Engineer: The design is a nanobody against an archaeal PemK/MazF family toxin from a type II toxin-antitoxin system.

Target: MADEPAFERGHVIWHDGLFKTTARPWFVLSDDGHPFHGEEYLVAGVTTTQRPDAIELSETGWVVGGLPEPSYVSPWFVTTLKHADIDQGIGMVTDDLSATVCETVRTYLS

Starting binder: DVQLQASGGGSVQAGGSLRLSCVASQNLDRFFGMGWYRQVPGSQRERVALISVFGAKYAGSVEGRFTISRDNAKNSIYLQMNNLKPEDSAVYYCRAPSWPVYWGQGTQVTVSS

Folding the sequences together gives this model.
């Protein structure tokens, strides 16, 4: 368990509490610069609702993996997840798409 | 929506083997984040096995005995269950990372001592 590889910026992961209505994919924003990298991650929520300013996880944006429904990152929906609470890795997106997501989140903070 | 249909359950003596199948309604070539879950009546569902971008993960109680795999040509994932124990008796479900949360049709596994 504690020997699993850390998730990296650009990974899309699944958090599923089996009985919780908050089950959804999350986009990993943080990297090894995070003081608790490997144990905790800054993440942005992923939804199937297309909203203004949401960033599409387009078919060509995936390096590996994908989601069964058209999906969008909500760059205003940011939280922390613990490594132990992440159920699985779903995929990883391109560096260009990751940069777009991270830059958009940054604009809401400054 | 991904529609999932689980099958392959049955009755087996302890120490035996079973292979469960889960057929998806859509192409799985690009998807990771598929899994197998089980539920004993009166208990919460338990995650048994996952296939993710890092490969397969297993619950501690089944590690070394169960193997998750996929066959993209058949849009299917499988759970090979070896050295079965009575505590493995449950309804088994498969699931994709989709929402709202839909459980596929379960398949009963019964292991007799």
């Amino acid at each position: 368990m504690a020997d699993e590889p850390a998730f990296e910026r650009g990974h899309v992961i699944w958090h599923d509490g089996l009985f919780k209505t908050t089950a959804r994919p999350w986009f990993v924003l943080s990297d090894d610069g995070h003081p608790f990298h490997g144990e905790e991650y800054l993440v942005a929520g992923v939804t199937t609702t297309q909203r203004p300013d949401a960033i599409e996880l387009s078919e060509t944006g995936w390096v590996v993996g994908g989601l069964p429904e058209p999906s969008y990152v909500s760059p205003w929906f940011v939280t922390t997840l613990k490594h132990a609470d992440i159920d699985q890795g779903i995929g990883m997106v391109t560096d260009d798409l990751s940069a777009t997501v991270c830059e958009t989140v940054r604009t809401y903070l400054s | 929506d991904v529609q999932l249909q689980a099958s392959g359950g049955g009755s087996v003596q302890a120490g035996g083997s079973l292979r469960l199948s889960c057929v998806a309604s859509q192409n799985l070539d690009r998807f990771f984040g598929m899994g197998w879950y089980r539920q004993v009546p009166g208990s919460q569902r338990e995650r048994v096995a996952l296939i993710s971008v890092f490969g397969a993960k297993y619950a501690g109680s089944v590690e070394g005995r169960f193997t998750i795999s996929r066959d993209n040509a058949k849009n299917s994932i499988y759970l090979q269950m070896n050295n079965l124990k009575p505590e493995d008796s449950a309804v088994y479900y498969c699931r994709a990372p989709s929402w709202p949360v839909y459980w596929g049709q379960g398949t009963q596994v019964t292991v007799s001592s």

How does it sit?

Analyst: These structures and binding effects all come from computation, with no measurement behind them. Numbering is sequential along each chain, without an antibody scheme. In CDR1, binder Phe31 and Phe32 lie against target Gly65 to Pro68 and Ile90. CDR2 follows the target strand from Gln88 to Gly91. In CDR3, Pro97 and Trp99 meet target Trp14, and Arg95 forms a salt bridge with target Asp16. Framework Arg47 pairs with target Asp87.

Engineer: Could Phe32→Arg weaken the interaction?

Analyst: Yes, it is predicted to weaken it greatly. The phenyl ring rests against target Gly65 and Ile90, a plausibly poor setting for a charge. The variant has no reliable placement, so its contacts are unknown. The starting design remains the baseline.

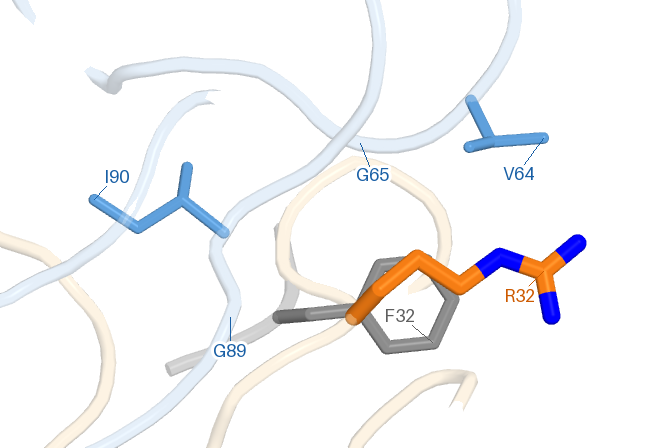
Phe32→Arg near target Val64, Gly65, Gly89 and Ile90, with the old side chain gray, the new one orange and the target blue. Here and below, any dashes link polar atoms that lie close in one sampled model; the text counts only contacts that most of the models share.

Engineer: In the model, does Ser52→Asp in CDR2 tighten or loosen the complex?

Analyst: It tightens the modelled complex. Serine only grazes target Gln88 and Gly89, whereas aspartate hydrogen-bonds to the Gly89 backbone, probably anchoring the loop. The binder also shifts, bringing its Phe32 against target Trp14, Leu67 and Pro68. This becomes the baseline.

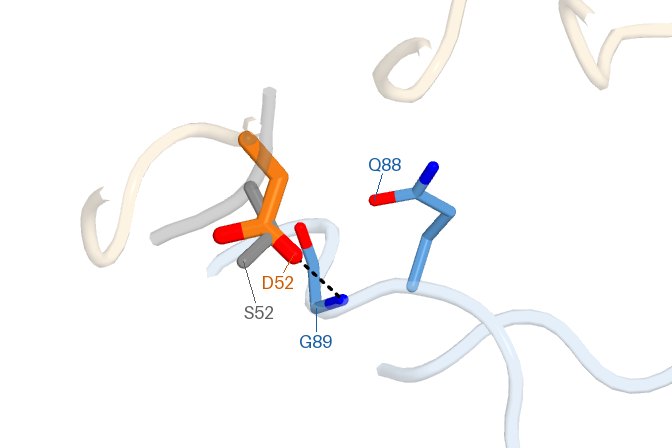
Ser52→Asp beside target Gln88 and Gly89.

Engineer: My colleague thinks Phe32→Ile, Asp52→Asn and Ala59→Trp together bind more poorly than the baseline. Is that true?

Analyst: Yes, predicted binding is far poorer, and no dependable complex emerges. The variant removes the ring beside target Trp14, neutralizes the side chain bonded to target Gly89, and adds bulk near target Met1. Any of these could be responsible.

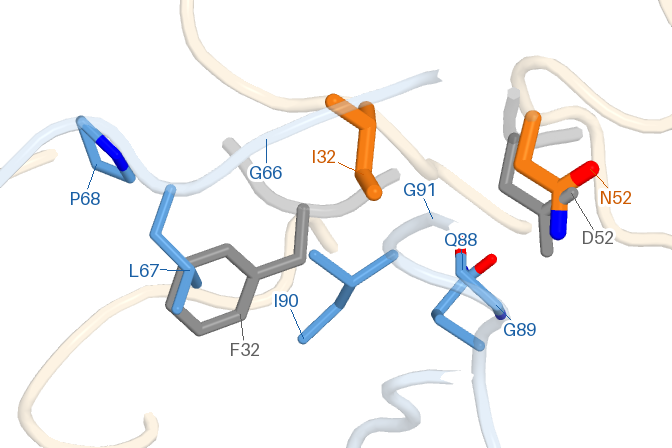
Phe32→Ile and Asp52→Asn overlaid on the baseline pose, near target Leu67, Pro68, Gly89 and Ile90.

Engineer: How do Arg30→Tyr, Phe32→Ile and Gly33→Pro, all in CDR1, change affinity?

Analyst: They lower predicted affinity sharply, leaving the binding position uncertain. In the baseline, Arg30 only brushes target Pro68, and Gly33 target Gln88. Losing the Phe32 ring or stiffening the backbone with proline could hurt, but the effects cannot be separated.

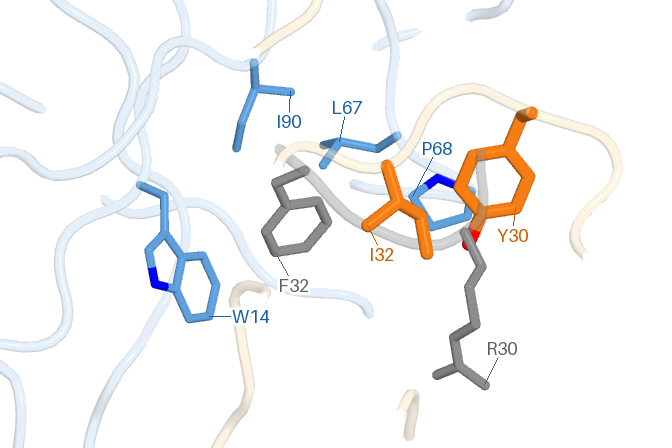
Phe32→Ile and Arg30→Tyr overlaid on the baseline pose, near target Trp14, Leu67, Pro68 and Ile90.

Engineer: Can you tell me whether Pro100→Gln in CDR3 improves or worsens binding?

Analyst: It improves predicted binding. Neither residue has a lasting target contact, so the effect seems indirect, perhaps through a freer loop backbone. Elsewhere, binder Phe32 gains target Pro25, binder Phe54 gains target Val64, and binder Tyr37 hydrogen-bonds to target Asp87. Gln100 joins Asp52 in the baseline.

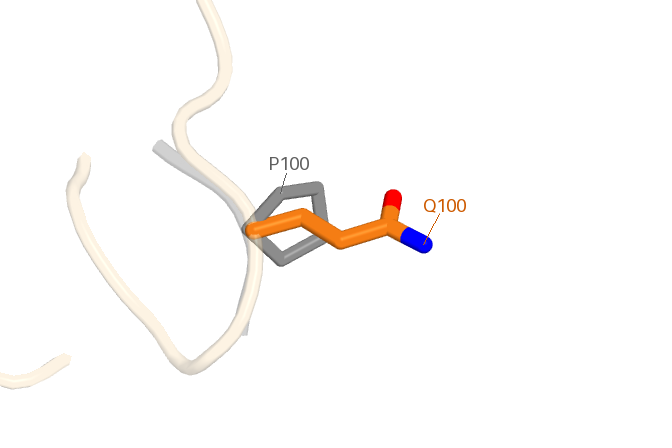
Pro100→Gln, with no target residue close enough to draw.

Engineer: Could Leu50→Ile in CDR2 weaken the interaction?

Analyst: Unlikely; predicted binding stays similar. Leucine leans on target Asp87, while its branched isomer only skims Asp87 and Gln88. Gains and losses elsewhere appear to balance, and the baseline keeps leucine.

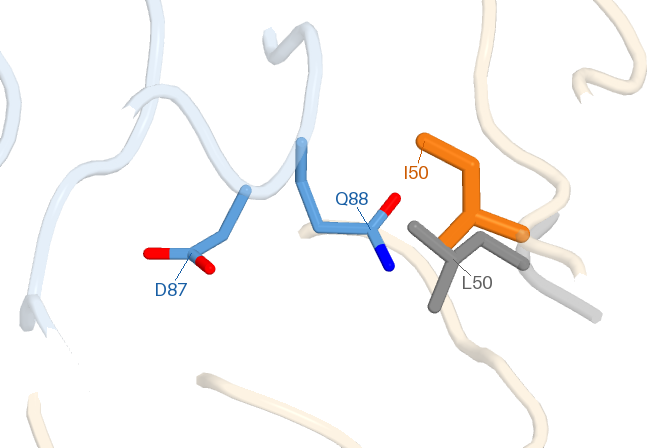
Leu50→Ile beside target Asp87 and Gln88.

Engineer: On this baseline, does Phe32→Arg tighten or loosen the modelled complex?

Analyst: It loosens it in the model. Arginine hydrogen-bonds to the backbone of target Gly66 and still touches Ile90, but gives up Trp14, Pro25 and Leu67. The polar bond apparently does not repay that lost hydrophobic contact.

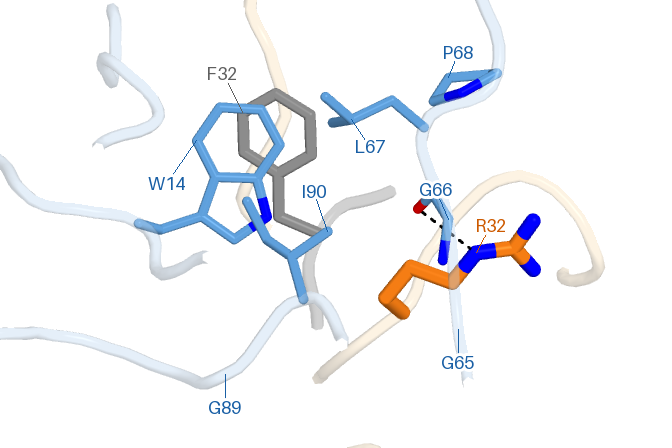
Phe32→Arg among target Trp14, Gly66, Leu67 and Ile90.

Engineer: Is my colleague right that Phe54→Ile in CDR2 binds more poorly than the baseline?

Analyst: Yes, by prediction. The ring spans target His11, Val64, Gly89 and Gly91, while isoleucine retains only Gly89. Glycines leave the strand's backbone exposed, which probably suits a broad, flat side chain.

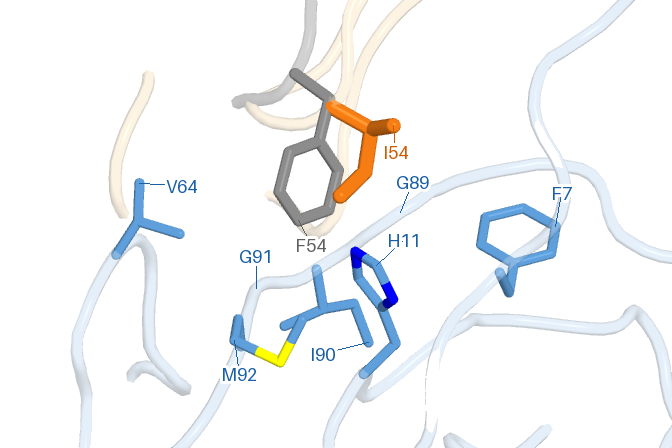
Phe54→Ile near target His11, Val64, Gly89 and Gly91.

Engineer: How does combining Phe32→Arg, Tyr58→Ser and Pro97→Ile change affinity?

Analyst: Predicted affinity is about unchanged, so the baseline stands. Arg32 again trades hydrophobic contacts for the target's Gly66 backbone. Position 58 has no persistent contact either way, while Ile97 keeps proline's contact with target Trp14 and adds Gln88. Since Arg32 alone is unfavorable, the other mutations seem to compensate.

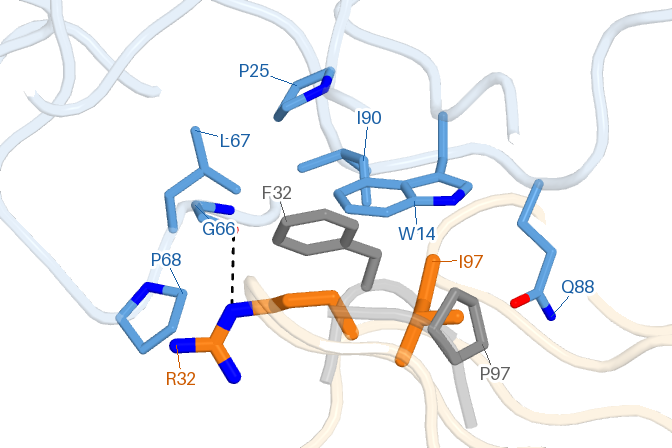
Phe32→Arg and Pro97→Ile near target Trp14, Gly66, Gln88 and Ile90.

Engineer: Can you tell me whether Gly33→Lys, Phe54→Gln and Arg95→Tyr together improve or worsen binding?

Analyst: They worsen predicted binding severely, with no trustworthy arrangement to inspect. They add a long side chain near target Gln88, remove the ring over target Gly89 and Gly91, and eliminate the charge paired with target Asp16. Their individual shares are unknown.

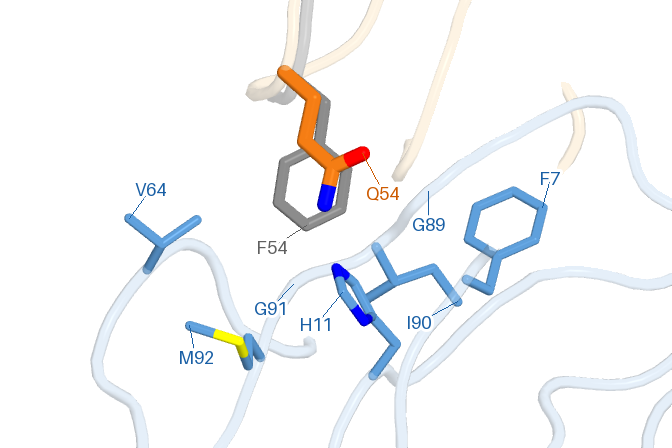
Phe54→Gln overlaid on the baseline pose, near target His11, Val64, Gly89 and Gly91.

Engineer: Could Asp52→Gly, Phe54→Leu and Pro97→Phe weaken the interaction?

Analyst: Yes, a large weakening is expected. Gly52 makes a backbone hydrogen bond to target Gln88, but the aspartate's bond to Gly89 is gone. Leu54 covers much of the old patch, though not target His11, and Phe97 touches target Trp14 and Asp16. Plenty of contact remains, so the lost anchor is a suspect, but it is not isolated.

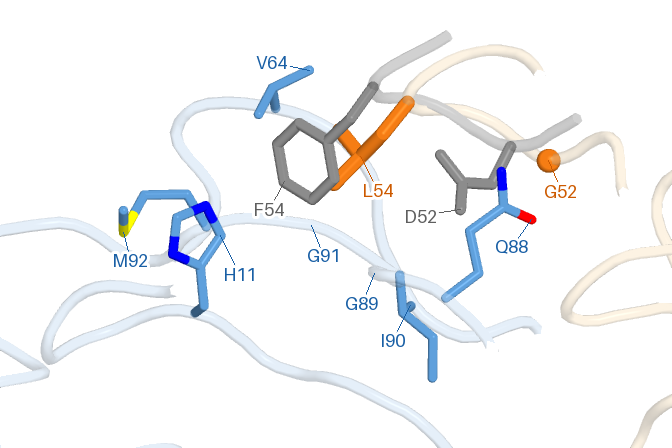
Phe54→Leu and Asp52→Gly near target His11, Val64, Gln88 and Gly89.

Engineer: In the model, does Phe32→Leu tighten or loosen the complex?

Analyst: The modelled complex loosens. Leucine keeps target Trp14 and Ile90 but loses Pro25 and Leu67. Being hydrophobic seems insufficient without the ring's size and shape.

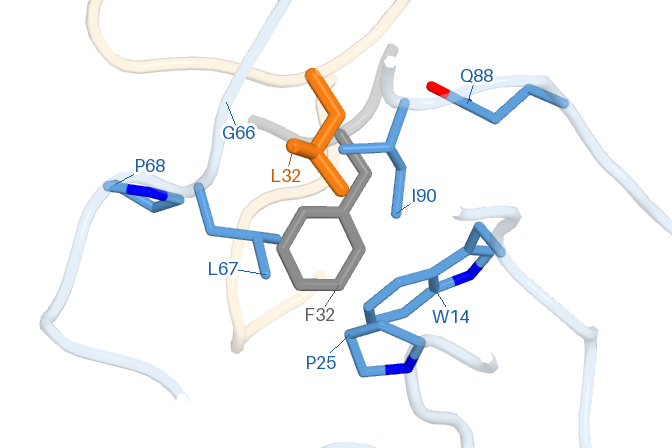
Phe32→Leu among target Trp14, Pro25, Leu67 and Ile90.

Engineer: My colleague expects Val101→Leu in CDR3 to bind more poorly than the baseline. What is your view?

Analyst: The prediction agrees. Valine sits against target Trp14, whereas leucine leaves it and only glances off Asp16 and Lys20. The binder shifts, and its Phe32 loses target Pro25. The longer side chain probably fits less well.

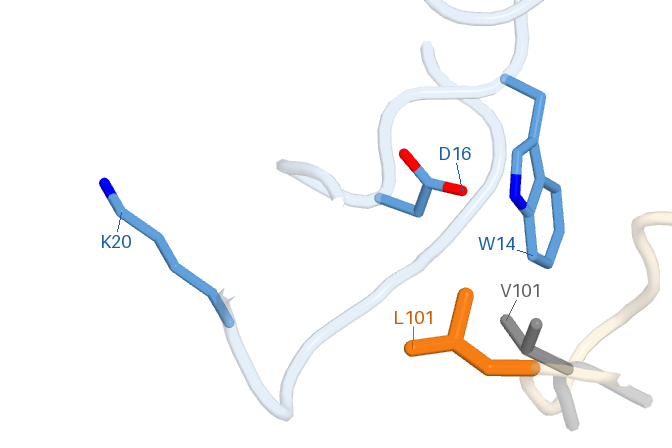
Val101→Leu near target Trp14, Asp16 and Lys20.

Engineer: How do Leu50→Ile, Tyr58→Ser and Pro97→Ile together change affinity?

Analyst: They raise predicted affinity, and this variant becomes the baseline. Position 50 moves from target Asp87 to Gln88, Ile97 adds Gln88 to its Trp14 contact, and Ser58 just reaches target Met1. Binder Arg47 and Ile51 gain hydrogen bonds along target Ile86 to Gln88, although binder Tyr37 loses its bond to Asp87. A snugger fit around Gln88 may explain the gain. Ile50 alone is neutral and the other mutations never appear singly, so the credit belongs to the set.

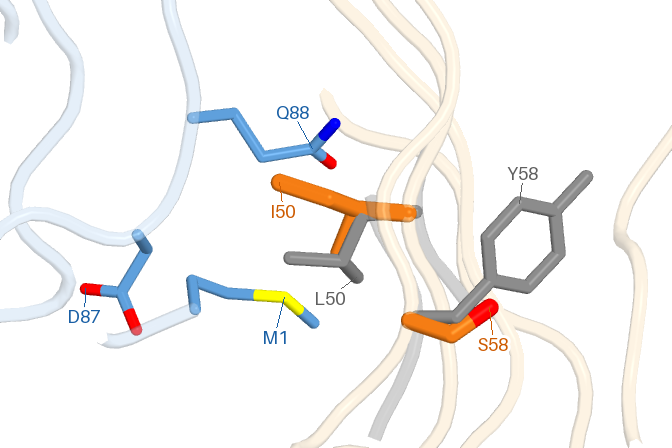
Leu50→Ile and Tyr58→Ser near target Met1, Asp87 and Gln88.

Engineer: Can you tell me whether Phe54→His improves or worsens binding?

Analyst: It makes predicted binding much worse. Histidine holds on to target Gly89 but loses His11 and Gly91. It is aromatic, yet smaller and more polar, so this patch seems to want a large nonpolar face.

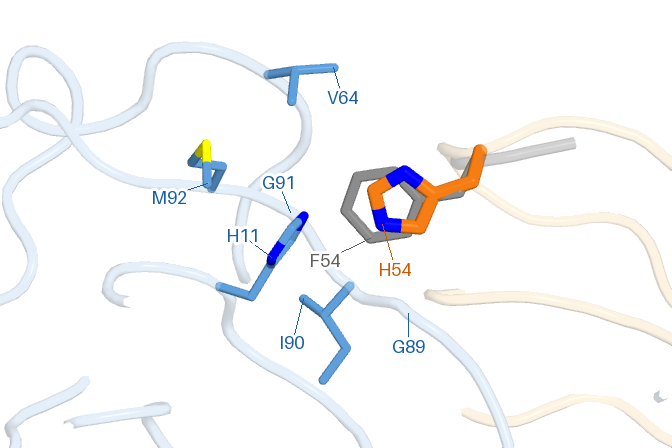
Phe54→His near target His11, Gly89 and Gly91.

Engineer: Could Gly33→His weaken the interaction?

Analyst: Yes, greatly, according to the prediction. Histidine touches target Gln88 more than glycine does, but the backbones of binder Met34 and Ile51 lose their hydrogen bonds to that residue, and binder Arg47 loses its bond to target Ile86. The added bulk probably displaces this network.

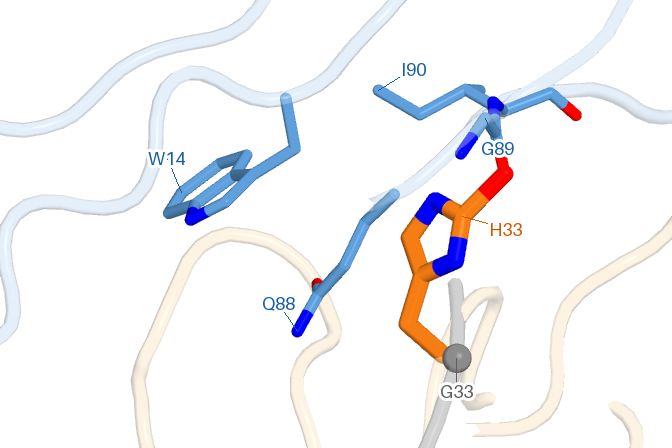
Gly33→His near target Trp14, Gln88, Gly89 and Ile90.

Engineer: Which design comes out best overall?

Analyst: The one carrying Leu50→Ile, Ser52→Asp, Tyr58→Ser, Pro97→Ile and Pro100→Gln. It is predicted to bind far better than the start, with a confidently modelled interface.

Final binder: DVQLQASGGGSVQAGGSLRLSCVASQNLDRFFGMGWYRQVPGSQRERVAIIDVFGAKSAGSVEGRFTISRDNAKNSIYLQMNNLKPEDSAVYYCRAISWQVYWGQGTQVTVSS

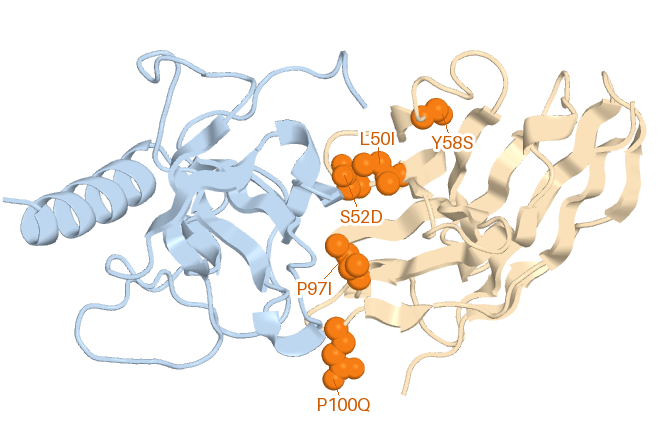
The whole final complex, with the target pale blue, the binder pale orange and side chains that differ from the start as orange spheres.

Engineer: What does this target want from a binder?

Analyst: The predictions favor hydrogen bonds along target Ile86 to Gly89, flanked by hydrophobic contacts. Binder Asp52 and Arg47 bond to that stretch's backbone, while the backbones of binder Met34 and Ile51 hold Gln88. Phenylalanine is preferred at binder position 32, against target Trp14, Leu67, Pro68 and Ile90, and at 54, over target His11, Gly89 and Gly91. Compact Val101 suits target Trp14, isoleucines at 50 and 97 are favored in combination with Ser58, and glutamine beats proline at 100.

Binder Trp99, against target Pro25 and Val46 to Thr48, and Arg95, paired with target Asp16, also carry the interface, though neither is changed alone. The predictions argue against bulk at binder position 33, a longer side chain at 101, and smaller or more polar replacements for the rings at 32 and 54.